# Reshaping a minibinder against glutathione S-transferase

The starting design is a helical minibinder of 63 residues, set against glutathione S-transferase from Cyanidium caldarium.

Target sequence: MSASTTLYSAPNSRGELVEWYLREIGADVNVKTLDMKNGEHKTAEFLAINPFGKVPALHESDDGGWTLFESGAILMYLAEKYDPKYPKDIRGRAKVAQWMLFANSTLSMALFVESMRERQMPGMMEVLEQHFSQHPFVMGDEFGVVDVVVGGYLSFVKKFLGDKVDMTPYPHLTQYMDRIEGREKRYARK

Starting binder: MNYDKDVVELKSIALDKLKKNKVTAAQTRMFLSMVMSLVDPDNIPKEVKKKKDELLAAIEKKE

Predicted structure:
């Protein structure tokens, strides 16, 4: 029978990050692709899952049903449920939350908004360079859930923003970007 | 607050690199997915939608 967990996603949405993570950990989660063009995200049925009408959203059918929205929250939930490497202590989980929030608010804006990129990226890249000089992945020696978001954003600097961001001062950050971009499961569709 | 110009520029960069084979269709789809987080999907400005449609067409041609 189907797994009790359903991820609601759509092409070209933040749901694709969650789908990538599910491939990395091999989790048996139902993925339902919403027809955003025809308004499936605005139906009463979907609004009962996420009242803001956005993807990704998650539904657990067991224990009377339960819902969750925000890609960062969904990623942390799935990591705690399915990833044996997820930290079991309060401080480790707080560090995951720290990086998840950093990626989805601070890092994304600094990368994608020109005025913020010019103002914030040099200092941010120096901090990240030092971090990755000591750690191959955000939380240490192994790929984890925060690398989906932190690494997902950062890997695009080299591929798409190379003419706008000089990476030559940041060899360890560049190596991290390459490690994330080279992950077998990142672009797998099945 | 208004990131329309940034989104259009990012999509233009992606389109140019895709046409020049500097990035793959898969990389470009994932990039587009993250860039569209700057835009309310229920209120997409005309210029943003036009560039998105152009980029998607180019992605599909390469797939």
């Amino acid at each position: 029978m189907s797994a009790s967990t359903t991820l609601y996603s759509a092409p070209n949405s933040r749901g694709e990050l969650v789908e990538w993570y599910l491939r990395e950990i091999g989790a048996d989660v139902n993925v339902k692709t919403l027809d955003m063009k025809n308004g499936e995200h605005k139906t009463a049925e979907f609004l009962a899952i996420n009242p803001f009408g956005k993807v990704p959203a998650l539904h657990e059918s067991d224990d009377g049903g339960w819902t969750l929205f925000e890609s960062g929250a969904i990623l942390m939930y799935l990591a705690e449920k399915y990833d044996p490497k997820y930290p079991k202590d309060i401080r480790g989980r707080a560090k995951v939350a720290q990086w998840m929030l950093f990626a989805n608010s601070t890092l994304s804006m600094a990368l994608f908004v020109e005025s913020m990129r010019e103002r914030q990226m040099p200092g941010m890249m120096e901090v990240l360079e030092q971090h990755f000089s000591q750690h191959p992945f955000v939380m240490g020696d192994e790929f984890g859930v925060v690398d989906v978001v932190v690494g997902g954003y950062l890997s695009f600097v080299k591929k798409f923003l190379g003419d706008k961001v000089d990476m030559t001062p940041y060899p360890h950050l560049t190596q991290y970007m390459d490690r994330i971009e080279g992950r077998e499961k990142r672009y797998a569709r099945k | 607050m208004n990131y329309d110009k940034d989104v259009v520029e990012l999509k233009s960069i992606a389109l140019d690199k895709l046409k020049k084979n500097k990035v793959t269709a898969a990389q470009t789809r994932m990039f587009l997915s993250m860039v569209m987080s700057l835009v309310d999907p229920d209120n997409i400005p005309k210029e943003v939608k036009k560039k998105k449609d152009e980029l998607l067409a180019a992605i599909e041609k390469k797939e």

The binder meets the target mainly through its first two helices. On helix 1, Leu10 rests against the target's Phe112 and Ala14 against its Phe160. Helix 2 lays Met30, Phe31, Met34, Val35 and Leu38 across an aromatic patch that includes the target's Phe112, Tyr153 and Phe156. Polar links surround this greasy center, among them salt bridges from binder Glu9 to target Lys164 and from binder Asp42 to target Lys42.

Every structure and change in binding described here is computed, not measured. Each round mutates the best design so far and is compared with it.

## Round 1: Val23Phe, Met34Val and Leu38Met

With Val23Phe, Met34Val and Leu38Met, the binder is predicted to bind far worse. Val23 had touched the target's Lys159 and Phe160, Met34 had reached into the aromatic patch, and Leu38 had leaned on target Phe112. The mutant cannot be placed reliably, so there are no new contacts to inspect and no single mutation to blame. The starting design stays.

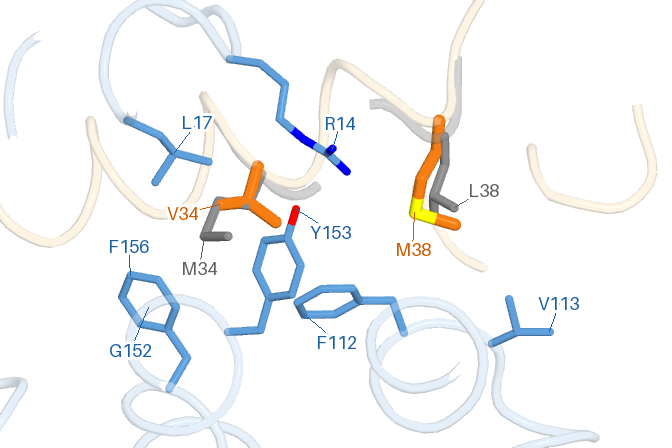
Met34Val and Leu38Met near the target's Phe112, Tyr153 and Phe156, with old side chains in gray, new ones in orange and target residues in blue. In every panel, a dashed line is a polar contact in that particular model; some don't hold up in repeat predictions, and the text doesn't count them.

## Round 2: Met34Ala

Met34Ala on its own is predicted to boost binding. Methionine at this helix 2 position reached the target's Leu17, Phe112, Gly152, Tyr153 and Phe156. Alanine keeps the aromatic partners and gives up the others, while binder Leu38 gains contact with target Met109. The smaller side chain, which also favors a helix, may let this stretch settle more comfortably. Met34Ala is carried forward.

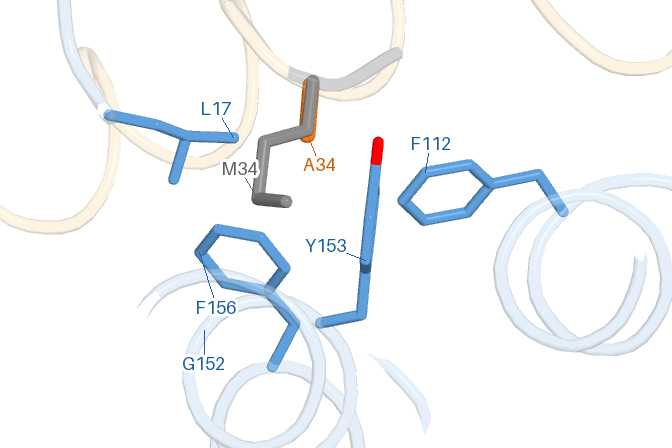
Met34Ala with the target's Leu17, Phe112, Gly152, Tyr153 and Phe156.

## Round 3: Ala14Asn, Gln27Pro and Ala34Gln

Combining Ala14Asn, Gln27Pro and Ala34Gln makes the design much less likely to bind, by the model, and leaves it without a dependable pose. Both alanines had faced aromatic rings on the target, and Gln27 had hydrogen-bonded to target Glu181. Polar amides may suit those greasy sites poorly, and proline can disrupt a helix, but the effects cannot be separated. All three mutations are dropped.

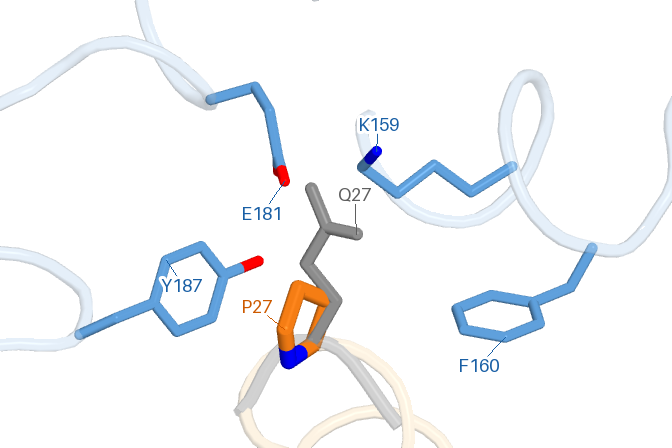
Gln27Pro with the target's Lys159, Phe160, Glu181 and Tyr187.

## Round 4: Ser37Glu

Ser37Glu leaves predicted affinity about the same. On helix 2, serine's hydrogen bond to target Arg14 becomes a salt bridge. Meanwhile, binder Ser33 loses its hydrogen bond to target Glu16, and binder Asp40 its salt bridge to target Lys54. Gains and losses may cancel, and serine stays for now.

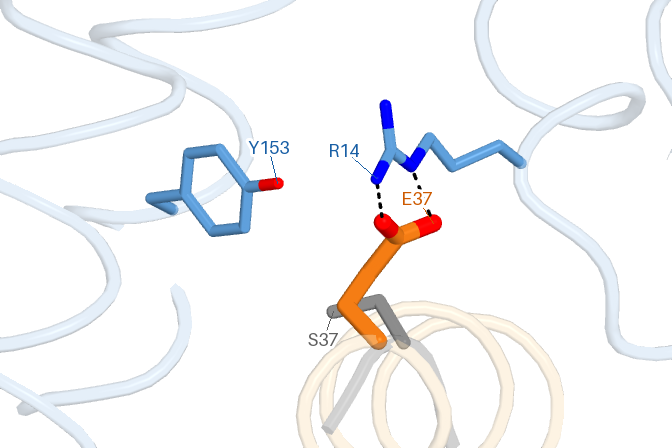
Ser37Glu with the target's Arg14 and Tyr153.

## Round 5: Glu47Asp

Predicted binding is essentially unchanged by Glu47Asp. This helix 3 position has no lasting contact with the target in either form, and the mutation preserves its charge. Glutamate remains.

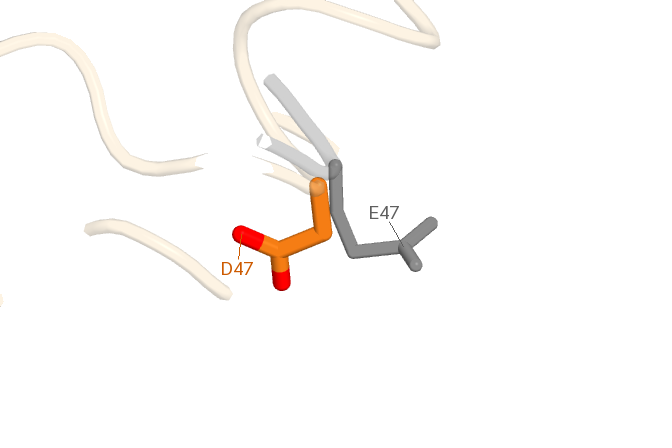
Glu47Asp, with no target residue close enough to draw.

## Round 6: Leu10Tyr

Leu10Tyr is predicted to diminish binding sharply. Leucine on helix 1 simply rested against target Phe112. Tyrosine also reaches the target's Leu161 and Lys164, and hydrogen-bonds to Arg117 and the backbone of Leu111 and Phe112.

Elsewhere, binder Phe31 gains contact with target Phe112, but Asp6 slips off target Val113 and Leu38 off target Met109. Fitting a rigid ring and its hydroxyl here may disturb the surrounding interface more than the new bonds repay. Leucine stays.

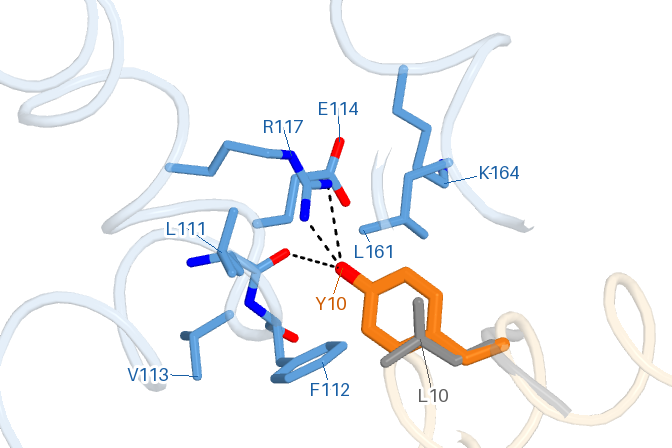
Leu10Tyr with the target's Leu111, Phe112, Arg117, Leu161 and Lys164.

## Round 7: Ser37Glu, Ile44Leu and Lys51Ala

Predicted affinity is higher with Ser37Glu, Ile44Leu and Lys51Ala together. Glu37 lies against target Arg14, without serine's hydrogen bond or, this time, a salt bridge. Position 44, in a loop, and position 51, on helix 3, make no consistent target contact before or after. Binder Arg29 now meets target Asn12, and Met30 meets target Glu16, although Ser33 loses its hydrogen bond to that glutamate.

Ser37Glu alone was neutral, so the other mutations may contribute through the binder's own fold, but the contacts do not settle this. All three join Met34Ala in the best design so far.

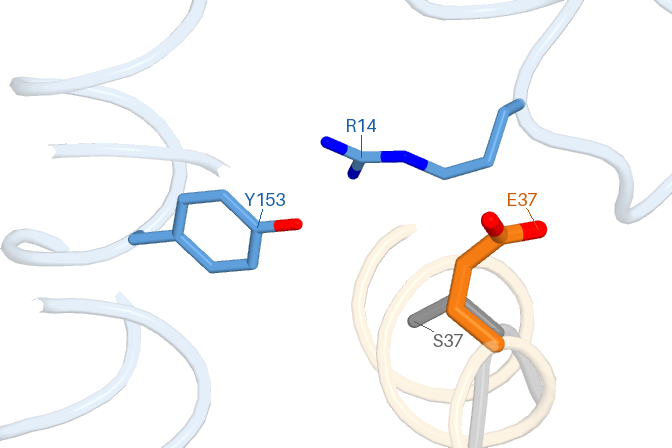
Ser37Glu beside the target's Arg14 and Tyr153.

## Round 8: Glu9Asp, Leu15Lys and Met30Phe

The set of Glu9Asp, Leu15Lys and Met30Phe is predicted to bind about as well as the best design so far. The shorter Asp9 loses the salt bridge to target Lys164, and position 15 stays clear of the target. Phe30 keeps methionine's partners, the target's Glu16, Phe156 and Tyr187, and adds Arg186. There seems to be room for a ring here, but the set brings no net gain and is not kept.

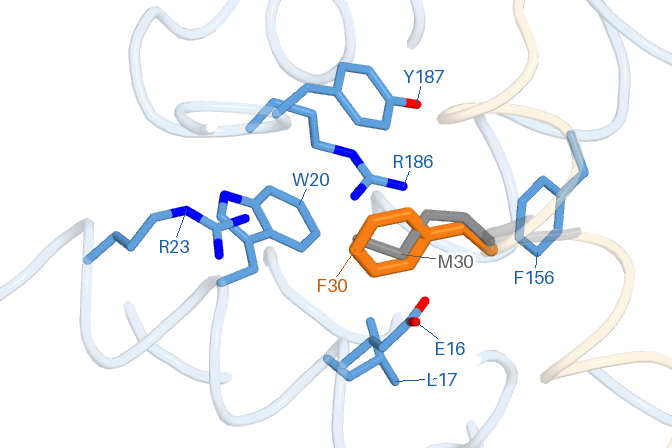
Met30Phe with the target's Glu16, Phe156, Arg186 and Tyr187.

## Round 9: Lys22Glu

Lys22Glu makes little difference to predicted binding. The original loop lysine had no regular partner on the target, and glutamate only grazes target Lys159. Opposite charges probably gain little from so loose an encounter in water. Lysine stays.

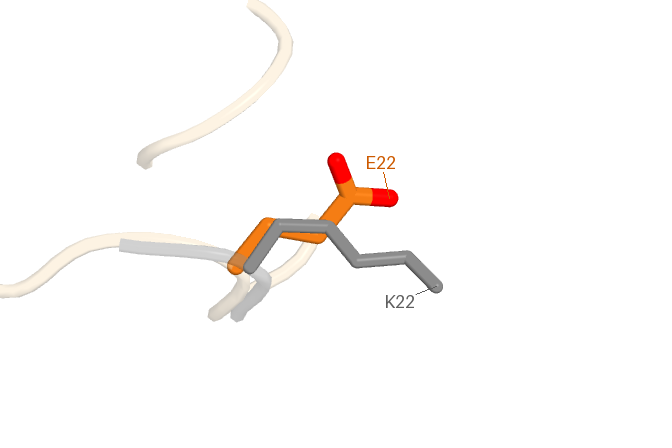
Lys22Glu, with no target residue near enough to be shown.

## Round 10: Asp6Ile

With Asp6Ile, the binder is predicted to bind worse. Aspartate on helix 1 touched target Val113 and hydrogen-bonded to the backbone of target Glu114, despite sharing that residue's negative charge. Isoleucine keeps the Val113 contact and removes the repulsion, but its side chain cannot hydrogen-bond.

Nearby contacts shift too: binder Tyr3 leaves target Val113 and Glu9 loses its salt bridge, while Lys17 gains one to target Asp163. The backbone hydrogen bond may help hold this end of the helix in place. Aspartate is retained.

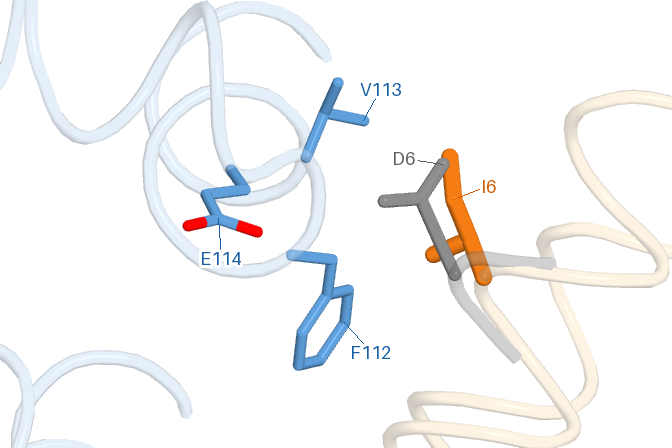
Asp6Ile with the target's Phe112, Val113 and Glu114.

## Round 11: Gln27Glu

Gln27Glu leaves the design about as likely to bind, by the model. Glutamine on helix 2 hydrogen-bonded to target Glu181. Glutamate instead forms a salt bridge with target Lys159, while bringing a like charge near Glu181. Both touch the target's Phe160 and Tyr187. Attraction and repulsion plausibly balance, and glutamine stays.

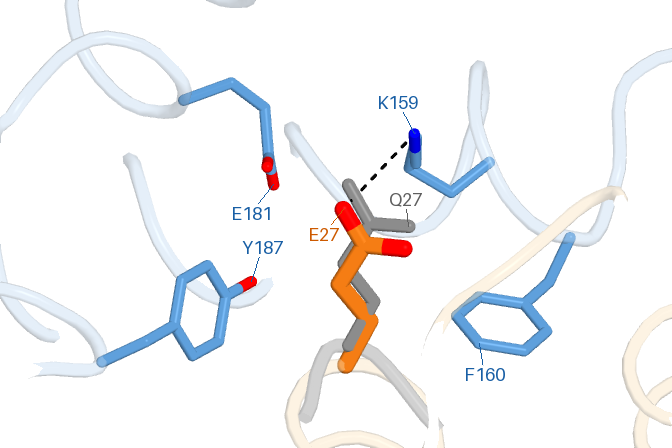
Gln27Glu among the target's Lys159, Phe160, Glu181 and Tyr187.

## Round 12: Phe31Tyr, Ala34Leu and Val35Leu

Together, Phe31Tyr, Ala34Leu and Val35Leu are predicted to diminish binding. Tyr31 touches the same target rings as before, Phe112, Phe156 and Phe160, and Leu35 still meets Phe112. Leu34 extends beyond alanine's reach to the target's Leu17 and Tyr153. Enlarging three neighbors at once may crowd the center of helix 2, though no one mutation is isolated. None is kept.

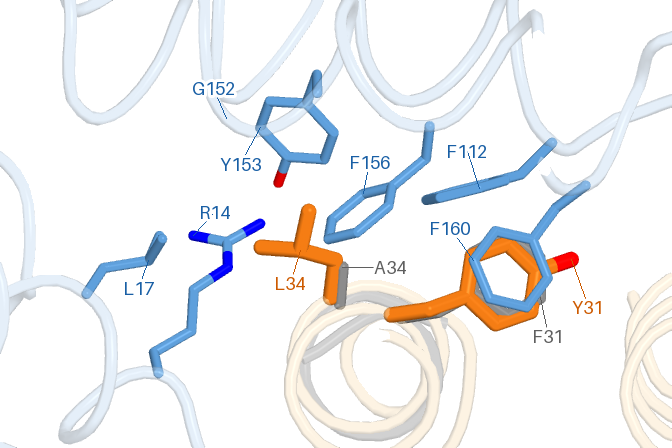
Ala34Leu and Phe31Tyr with the target's Leu17, Phe112, Tyr153, Phe156 and Phe160.

## Round 13: Leu10Met

Predicted affinity holds steady with Leu10Met. Methionine keeps leucine's contact with target Phe112 and also reaches target Leu161. Being flexible and nonpolar, it can presumably adapt to a space that suited tyrosine badly. With no clear gain, leucine remains.

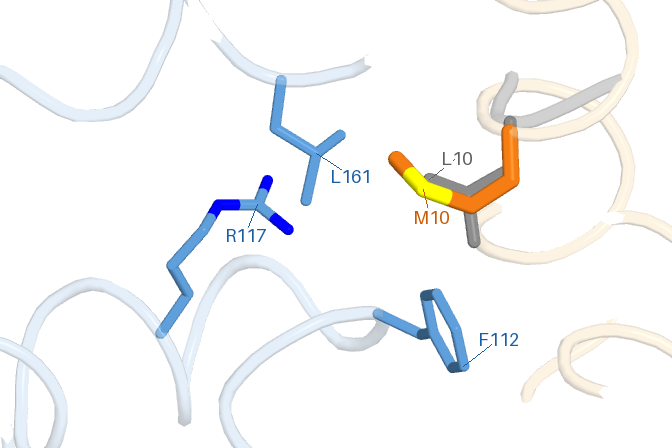
Leu10Met with the target's Phe112, Arg117 and Leu161.

## Round 14: Lys11Ser, Ala34Met and Glu37Ser

Lys11Ser, Ala34Met and Glu37Ser leave predicted binding roughly level. Position 11 does not engage the target, and the other mutations restore starting residues. Met34 again reaches the target's Leu17 and Tyr153, while Ser37 and Ser33 recover their hydrogen bonds to target Arg14 and Glu16, respectively. Alanine's earlier advantage may therefore depend on the rest of the sequence. The best design so far is unchanged.

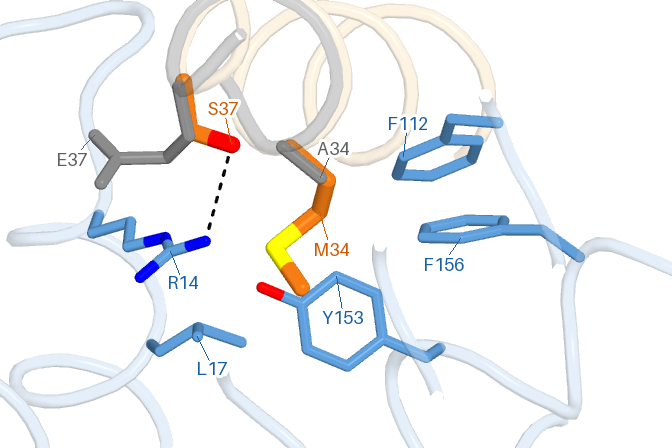
Ala34Met and Glu37Ser with the target's Arg14, Leu17, Phe112, Tyr153 and Phe156.

## Round 15: Leu38Ala

After Leu38Ala, predicted affinity is much lower. Leucine, late in helix 2, nestled against the target's Met109 and Phe112. Alanine loses both and merely brushes target Lys54, which suggests a shifted pose. The larger hydrophobic side chain appears to anchor this end of the helix, and it stays.

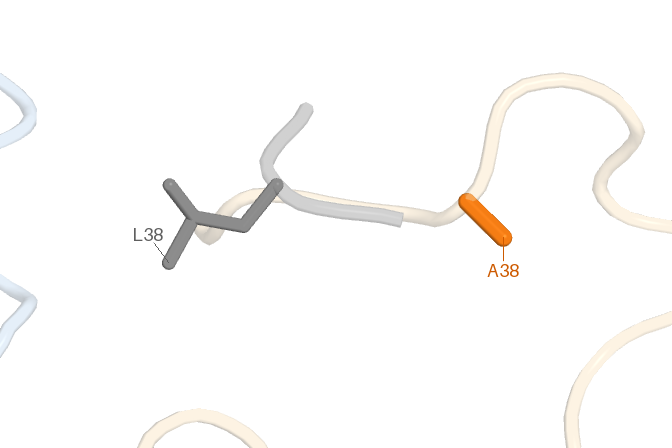
Leu38Ala, with the old binder laid onto the new pose and no target residue close enough to draw.

## Round 16: Glu9Asp

Taken alone, Glu9Asp has no clear effect on predicted binding. Aspartate loses the salt bridge to target Lys164 and remains near the like-charged target Glu114. That bridge on helix 1 seems to contribute little. Glutamate is retained.

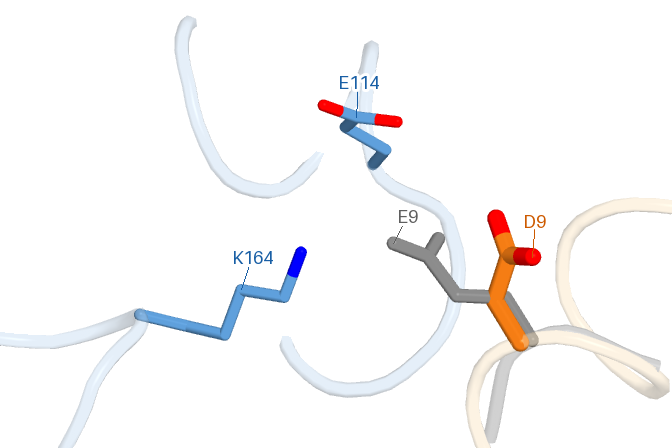
Glu9Asp with the target's Glu114 and Lys164.

## Round 17: Gln27Glu, Phe31Tyr and Glu37Arg

With Gln27Glu, Phe31Tyr and Glu37Arg, the binder is about as likely to bind as before, by the model. Glu27 again trades the hydrogen bond to target Glu181 for a salt bridge to target Lys159. Tyr31 keeps the target's Phe156 and Phe160 but loses Phe112. Arg37 brings positive charge beside target Arg14, yet hydrogen-bonds to the target's Ser108, Tyr153 and the backbone of Asn104, perhaps offsetting the repulsion. The set is not carried forward.

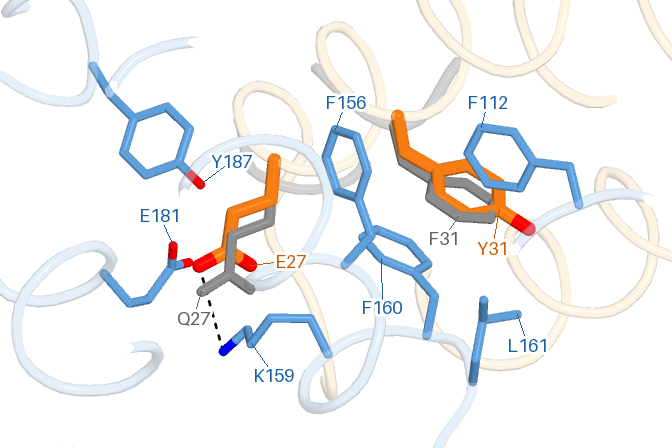
Gln27Glu and Phe31Tyr with the target's Phe112, Phe156, Lys159, Phe160 and Glu181.

## Round 18: Glu9Gln

Glu9Gln is predicted to leave binding much as it was. Neutral glutamine gives up both the attraction to target Lys164 and the repulsion from target Glu114, and only skims those residues. As with aspartate, the salt bridge appears dispensable. Glutamate stays.

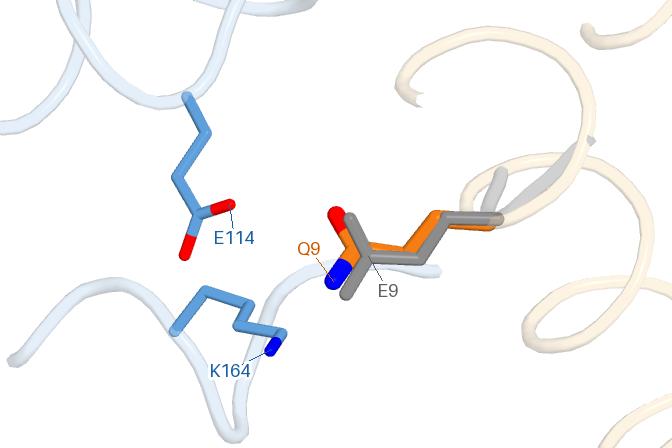
Glu9Gln beside the target's Glu114 and Lys164.

## The best design overall

The best design comes from round 7 and carries Met34Ala, Ser37Glu, Ile44Leu and Lys51Ala. It is predicted to bind better than the starting design, with a confidently modelled interface.

Final binder: MNYDKDVVELKSIALDKLKKNKVTAAQTRMFLSAVMELVDPDNLPKEVKKAKDELLAAIEKKE

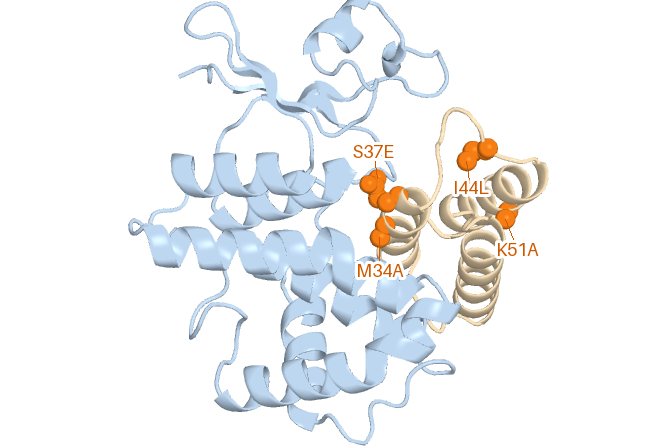
The final complex, with the target in pale blue, the binder in pale orange and side chains that differ from the start as orange spheres.

## What this target wants from a binder

The predictions favor a well-fitted nonpolar face over the target's Met109, Phe112, Phe156 and Phe160. On the binder, that means leucine rather than alanine at position 38, and leucine or methionine at 10. Position 6 favors aspartate, probably for its hydrogen bond to the target backbone. Alanine suits position 34, although methionine is tolerated in some settings. Met30, Phe31 and Val35 complete the face, but none was mutated alone.

The polar edges are more forgiving. Binder position 9 accepts glutamate, aspartate or glutamine, position 27 glutamine or glutamate, and position 37 serine or glutamate. Making or breaking a salt bridge at these sites did little on its own to predicted affinity.

The predictions argue against tyrosine at 10, isoleucine at 6, alanine at 38, and enlarging 31, 34 and 35 together. They also caution against the combination of proline in helix 2 with polar residues at 14 and 34. On this surface, side chains that fit seem to matter more than extra contacts.